User: How does this minibinder sit on its target, an EVE domain-containing protein from Paenibacillaceae?

Target: MSGSNYLFITKPTTWERLVKDPNKFWPVNARNSRTLSGLEKGNEIIIYLTQKSVIAGIAEVTEELKGTNKPFIIAGDIYEYYLTMNYKFILDKNHLIPMKSVLNELDITKGLKNWGAGFQRSNRRLSDSDFRLLKEKIINNFEKQSTEGTTD

Starting design: SDYEFEDPKVYAVAQLILKFRRGEKVTEGQIDDAIATLQALKAENAGSPEIVAGLSKLERASRAVKRKLQQ

Advisor: Helix 1 of the binder lays Val10, Tyr11, Ala14, Ile17 and Leu18 across a patch formed largely by target Pro71, Ile73 and Ile78. From helix 3, Leu58 touches target Gly76 and Ile78, and Lys57 forms a salt bridge with target Asp77. All structures and binding effects here come from computation, not measurement.

User: Claim: Ser1Val, Asp2Tyr, Ala14Ile and Leu58His together make a better binder. Agree?

Advisor: Disagree; predicted binding is far worse, with no reliable pose. Binder Ala14 and Leu58 both rest on target Ile78 in the starting design, so added bulk at one and polarity at the other may spoil the fit.

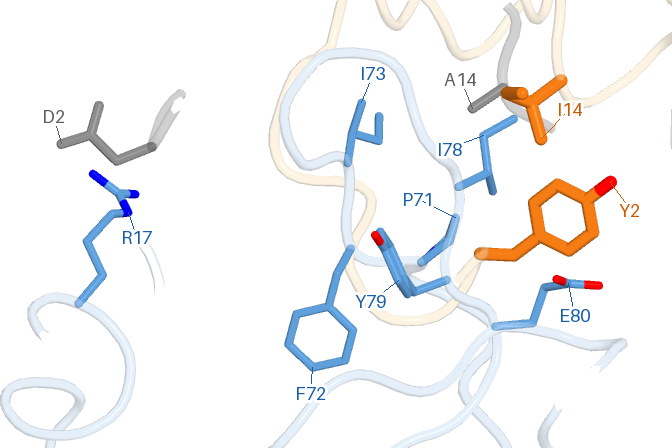
Asp2Tyr and Ala14Ile overlaid on the earlier pose near target Arg17, Ile73 and Ile78, with old side chains gray, new ones orange and target residues blue. Only one of the repeated predictions is pictured each time, with dashes for its possible hydrogen bonds; the text follows the consensus of the predictions, so the two can differ.

User: Summarise the effect of Phe5Leu with Ser62Leu.

Advisor: Predicted binding is enhanced, making this the current lead. Neither leucine holds a steady target contact, so the gain may be indirect. Binder Glu4 gains target Ile74, while Tyr11 shifts from target Pro71 to Ile73.

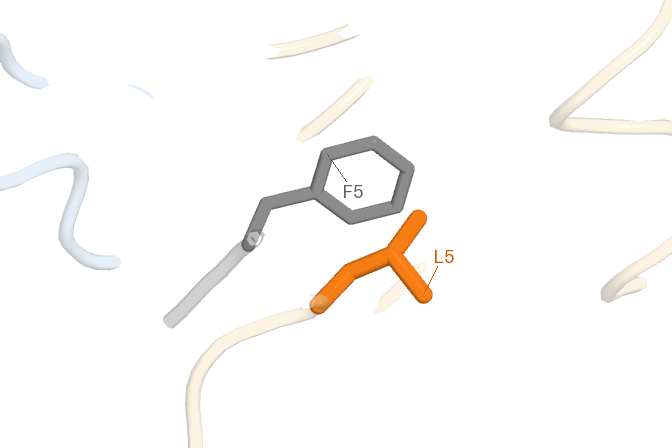
Phe5Leu, with no target residue near enough to draw.

User: Are Tyr11Phe, Leu18Tyr and Glu50Asp bad news?

Advisor: Yes, predicted binding suffers badly, and the pose becomes uncertain. The lead's Leu18 fits against target Pro71, Ile78 and Glu80, where tyrosine may be too large. Shortening binder Glu50 could also strain its salt bridge with target Arg17.

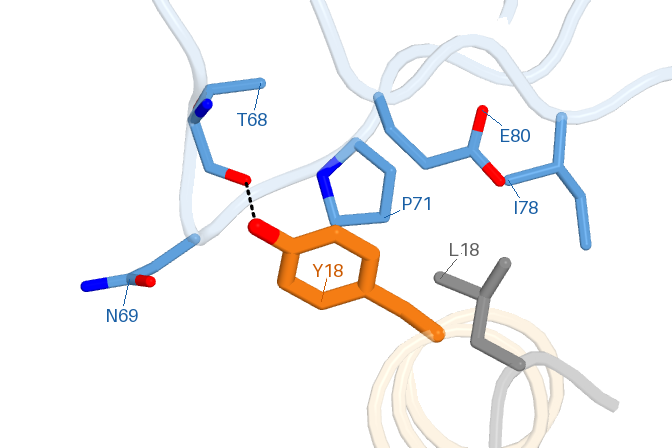
Leu18Tyr beside target Pro71, Ile78 and Glu80.

User: Claim: Ser1Val, Glu4Lys, Glu50Met and Lys57Ser beat the current lead.

Advisor: Disagree; the prediction is much worse, without a dependable pose. The changes remove the binder charges that pair with target Arg17 and Asp77, a plausible cause.

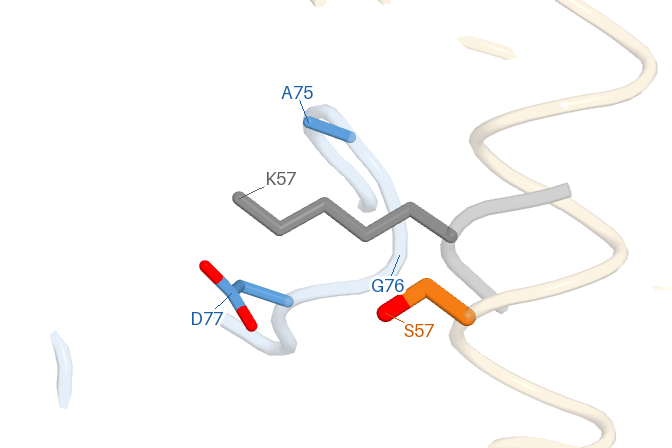
Lys57Ser near target Ala75, Gly76 and Asp77.

User: What follows from Glu4Ile with Lys57Arg?

Advisor: Reduced binding is predicted. Arginine keeps the salt bridge to target Asp77, but Ile4 only grazes the target where Glu4 lies against its Ile73 and Ile74. That lost packing may matter, though the two changes cannot be separated.

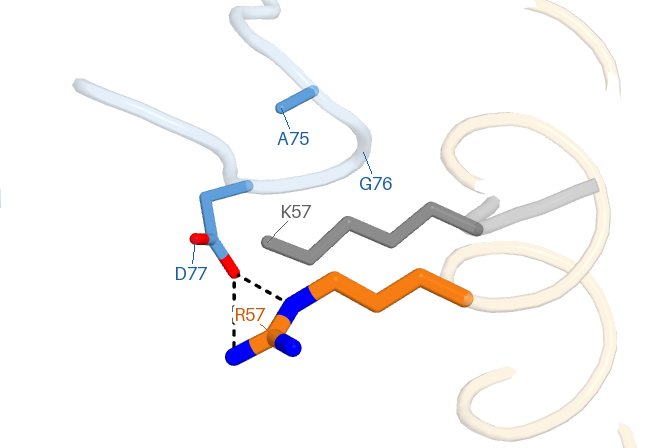
Lys57Arg beside target Gly76 and Asp77.

User: Do Tyr3Arg, Leu18Lys, Arg21Thr and Lys57Arg hurt?

Advisor: Yes, predicted binding drops sharply, and no convincing pose emerges. Arginine replaces a tyrosine resting on target Arg17, inviting repulsion, while lysine brings charge to a largely nonpolar contact with target Pro71 and Ile78.

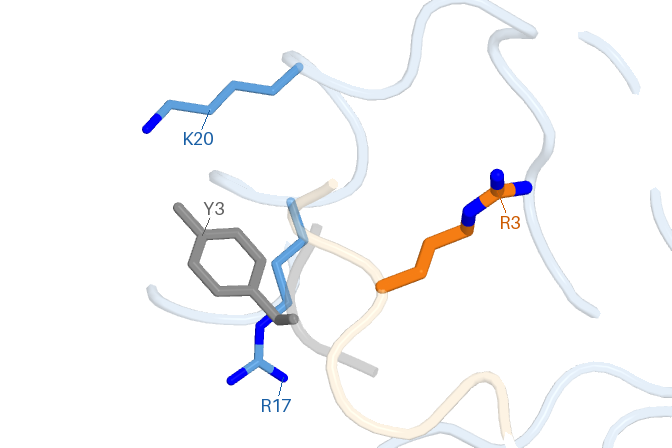
Tyr3Arg overlaid on the earlier pose near target Arg17 and Lys20.

User: Claim: Ala14Val, Ala61Lys and Arg63Tyr improve on the current lead.

Advisor: Agree, it is predicted to bind better and becomes the lead. Where Ala61 makes no lasting contact, Lys61 forms a salt bridge with target Asp77, hydrogen-bonds to the target's Gly76 backbone and packs against its Ile78. That is the likeliest source of the gain, since Val14 keeps alanine's partners and Tyr63 stays off the target.

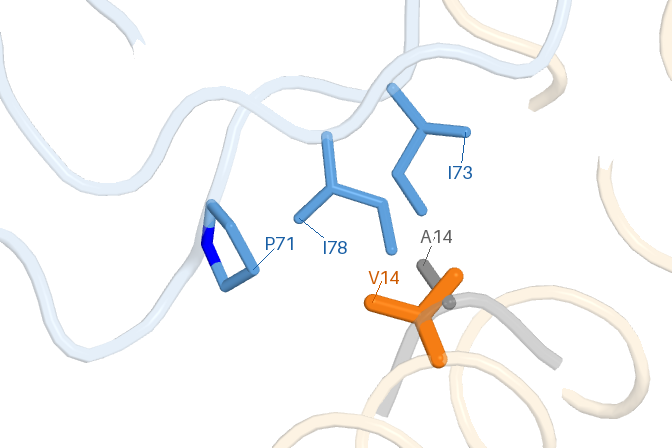
Ala14Val beside target Pro71, Ile73 and Ile78.

User: Sum up Tyr3Phe with Ile17Pro.

Advisor: Greatly reduced binding is predicted. Phe3 keeps target Ile74 but loses Arg17, and Pro17 gives up most of isoleucine's contact with target Ile78. Proline lacks a backbone hydrogen-bond donor and probably distorts helix 1. Binder Lys61 also loses its hydrogen bond.

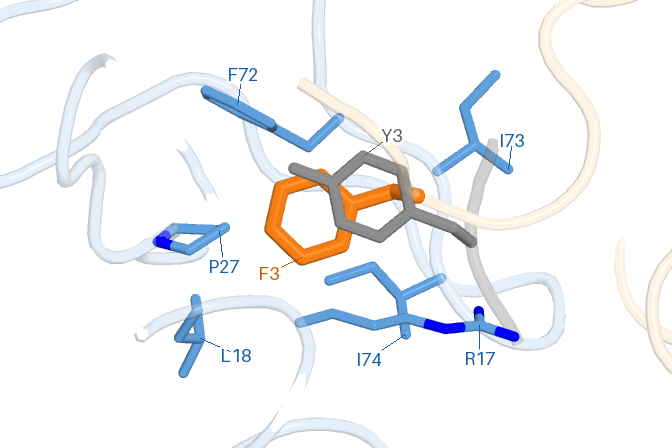
Tyr3Phe near target Arg17, Ile73 and Ile74.

User: Are Asp2Glu, Glu4Met and Leu58Lys a setback?

Advisor: Yes, a large predicted one, with no trustworthy pose. Lysine puts charge where Leu58 covers target Gly76 and Ile78. The other changes may disturb the binder's opening loop, where Asp2 pairs with target Lys11 and Glu4 touches target Phe72.

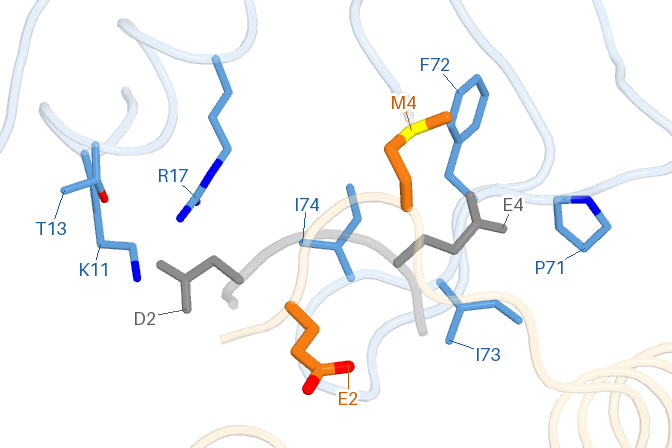
Glu4Met and Asp2Glu overlaid on the earlier pose near target Lys11, Phe72 and Ile73.

User: Claim: Tyr11Ile, Ala43Val, Gly54Ala and Lys61Ile outdo the current lead.

Advisor: Disagree; predicted binding is worse. Ala54 gains packing on target Ala75, and Val43 stays off the interface. However, Ile61 cannot make lysine's salt bridge or hydrogen bond, and Ile11 only brushes the target, losing tyrosine's hydrogen bond to the target's Asn69 backbone.

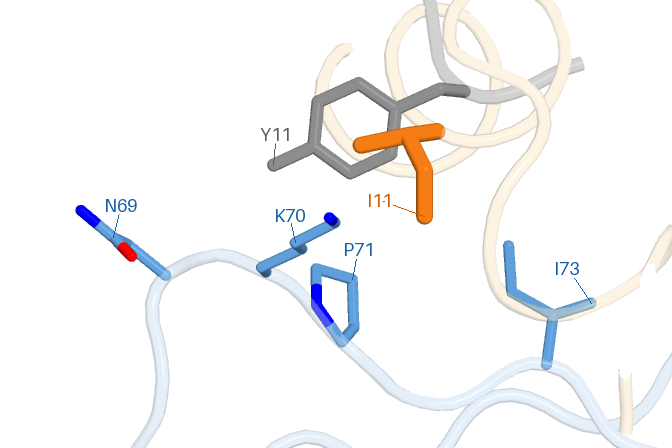
Tyr11Ile near target Asn69, Lys70, Pro71 and Ile73.

User: What do Glu4Gln, Arg21Gln and Lys57Glu do?

Advisor: They reduce predicted binding. Glu57 sets a negative charge beside target Asp77, probably turning attraction into repulsion. Gln4 moves from target Phe72 to Ile73, and Gln21 loses a faint contact with target Ile78.

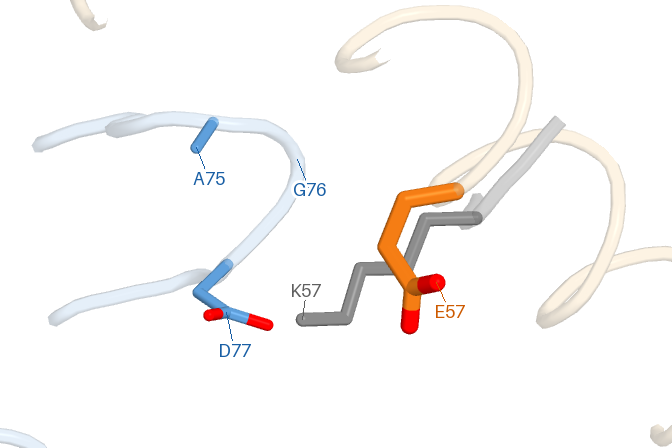
Lys57Glu beside target Gly76 and Asp77.

User: Is it bad to combine Tyr11Met, Leu18Ile, Arg21His and Leu58Phe?

Advisor: Yes, predicted binding suffers greatly. Ile18 keeps leucine's partners and Phe58 even adds target Ile73, but Met11 loses tyrosine's hydrogen bond, as does Lys61 its own, and binder Val10 leaves target Ile73. The larger ring at 58 may displace its neighbours.

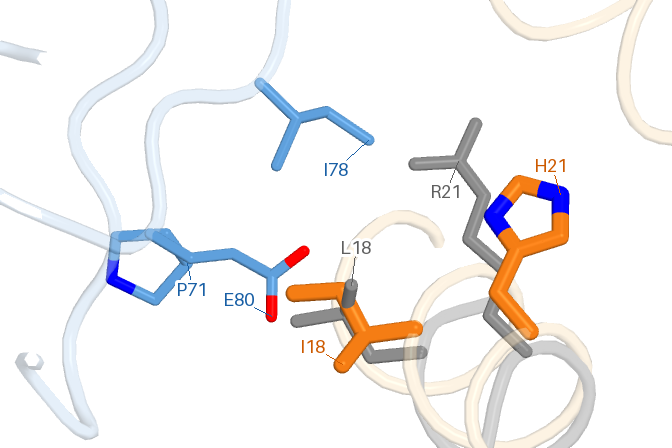
Leu18Ile and Arg21His near target Pro71, Ile78 and Glu80.

User: Claim: Tyr11Val with Leu18Tyr binds better than the current lead.

Advisor: Disagree; it is predicted to be far worse, with no settled pose. Valine cannot make tyrosine's hydrogen bond to target Asn69, and Tyr18 may again fit poorly against target Pro71 and Ile78. Both variants with Tyr18 also alter position 11, so the cause stays open.

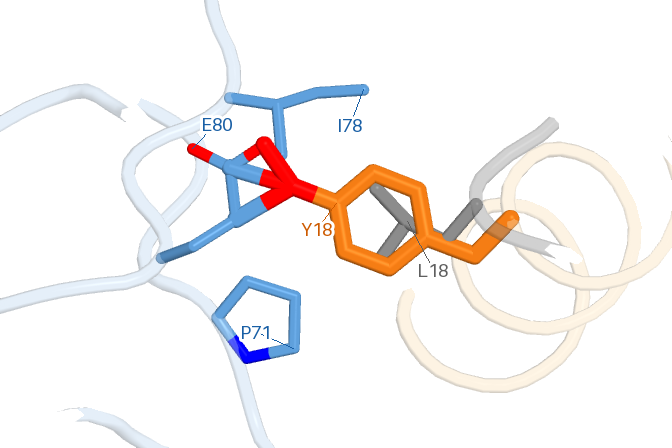
Leu18Tyr against target Pro71, Ile78 and Glu80.

User: Summarise Tyr3Phe, Glu4Met, Leu58Lys and Lys61His.

Advisor: Predicted binding is much reduced, and the placement is unreliable. Charge again lands near target Ile78, while the shorter, mostly neutral histidine is unlikely to replace Lys61's salt bridge with target Asp77. The loop changes may contribute too.

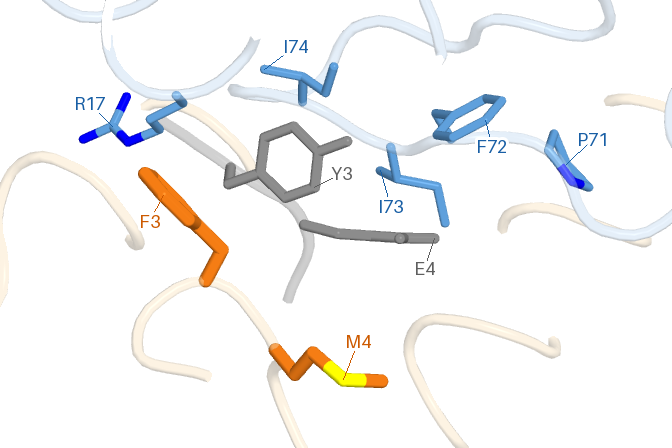
Tyr3Phe and Glu4Met overlaid on the earlier pose near target Arg17, Phe72 and Ile74.

User: Are Glu6Lys, Tyr11Ile, Val14Ala and Gly54Ala bad news?

Advisor: No, predicted binding rises, and this becomes the current lead. Ile11 trades tyrosine's contacts for packing on target Ile73, Ala54 meets target Ala75, and Ala14 still touches target Ile73 and Ile78. Lys6 has no steady partner, but binder Asp2 and Glu4 gain target Ile74.

Tyr11Ile and Gly54Ala also appear in the weaker variant containing Lys61Ile. Keeping Lys61, or making room with Ala14, may explain the difference.

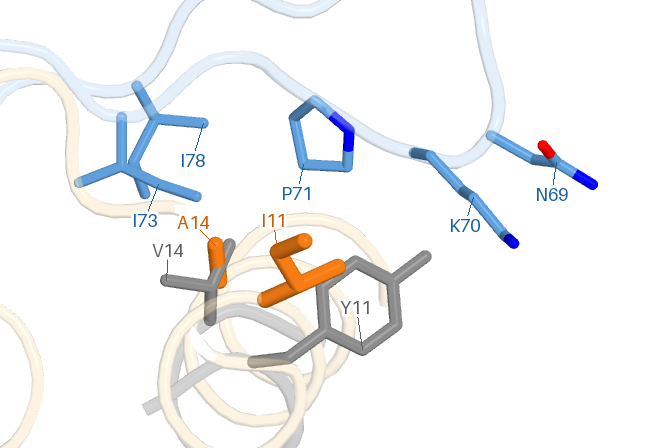
Tyr11Ile and Val14Ala near target Pro71, Ile73 and Ile78.

User: Claim: Asp2Gln, Val10Tyr, Ala14Val and Lys57Gly improve on that.

Advisor: Disagree; predicted binding is far worse, with no credible pose. The changes remove salt bridges to target Lys11 and Asp77, and tyrosine may crowd target Ile73. Val14 belongs to an earlier lead, so it is not harmful in every setting.

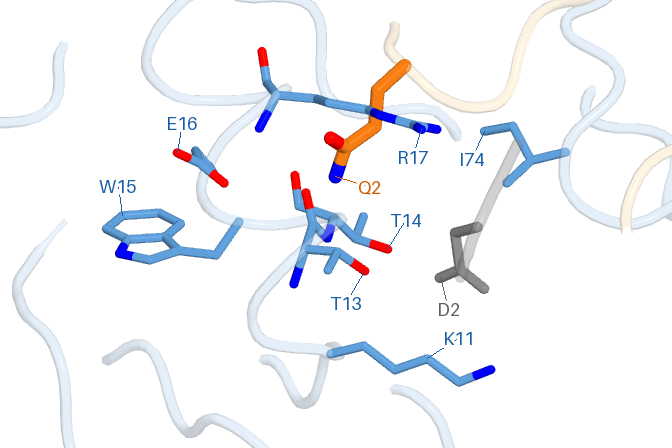
Asp2Gln overlaid on the earlier pose near target Lys11, Thr14 and Ile74.

User: Which design is best overall, and what does this target want?

Advisor: The current lead, which has a confidently modelled interface and far better predicted binding than the start. It carries Phe5Leu, Glu6Lys, Tyr11Ile, Gly54Ala, Ala61Lys, Ser62Leu and Arg63Tyr.

Final design: SDYELKDPKVIAVAQLILKFRRGEKVTEGQIDDAIATLQALKAENAGSPEIVAALSKLERKLYAVKRKLQQ

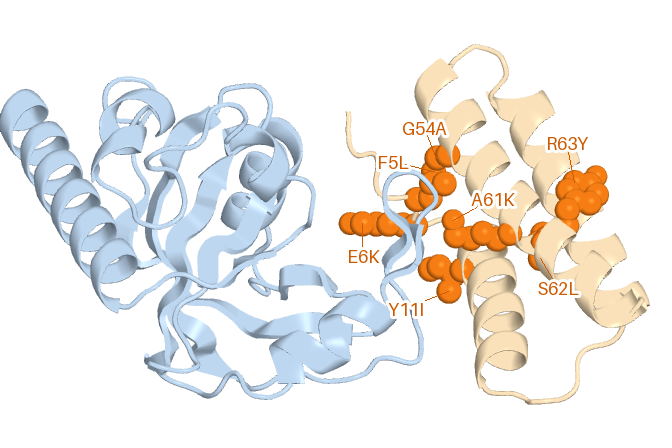
The final complex, with the target pale blue, the binder pale orange and side chains that differ from the start as orange spheres.

The predictions favor compact nonpolar side chains over target Pro71, Ile73 and Ile78, supplied by binder Leu5, Val10, Ile11, Ala14, Ile17, Leu18 and Leu58, with Ala54 against target Ala75. They favor lysines at binder positions 57 and 61 facing target Asp77, and Asp2 facing target Lys11. Hydrogen bonds to the target's backbone complete the interface: binder Tyr3 to Ala75 and Leu5 to Ile73 through their own backbones, plus Gln15 to Asn69 and Lys61 to Gly76.

They disfavor variants with charged or aromatic replacements for binder Leu18 and Leu58, proline in helix 1, or loss of positive charge beside target Asp77. Since every variant combines changes, these preferences at single positions remain inferences.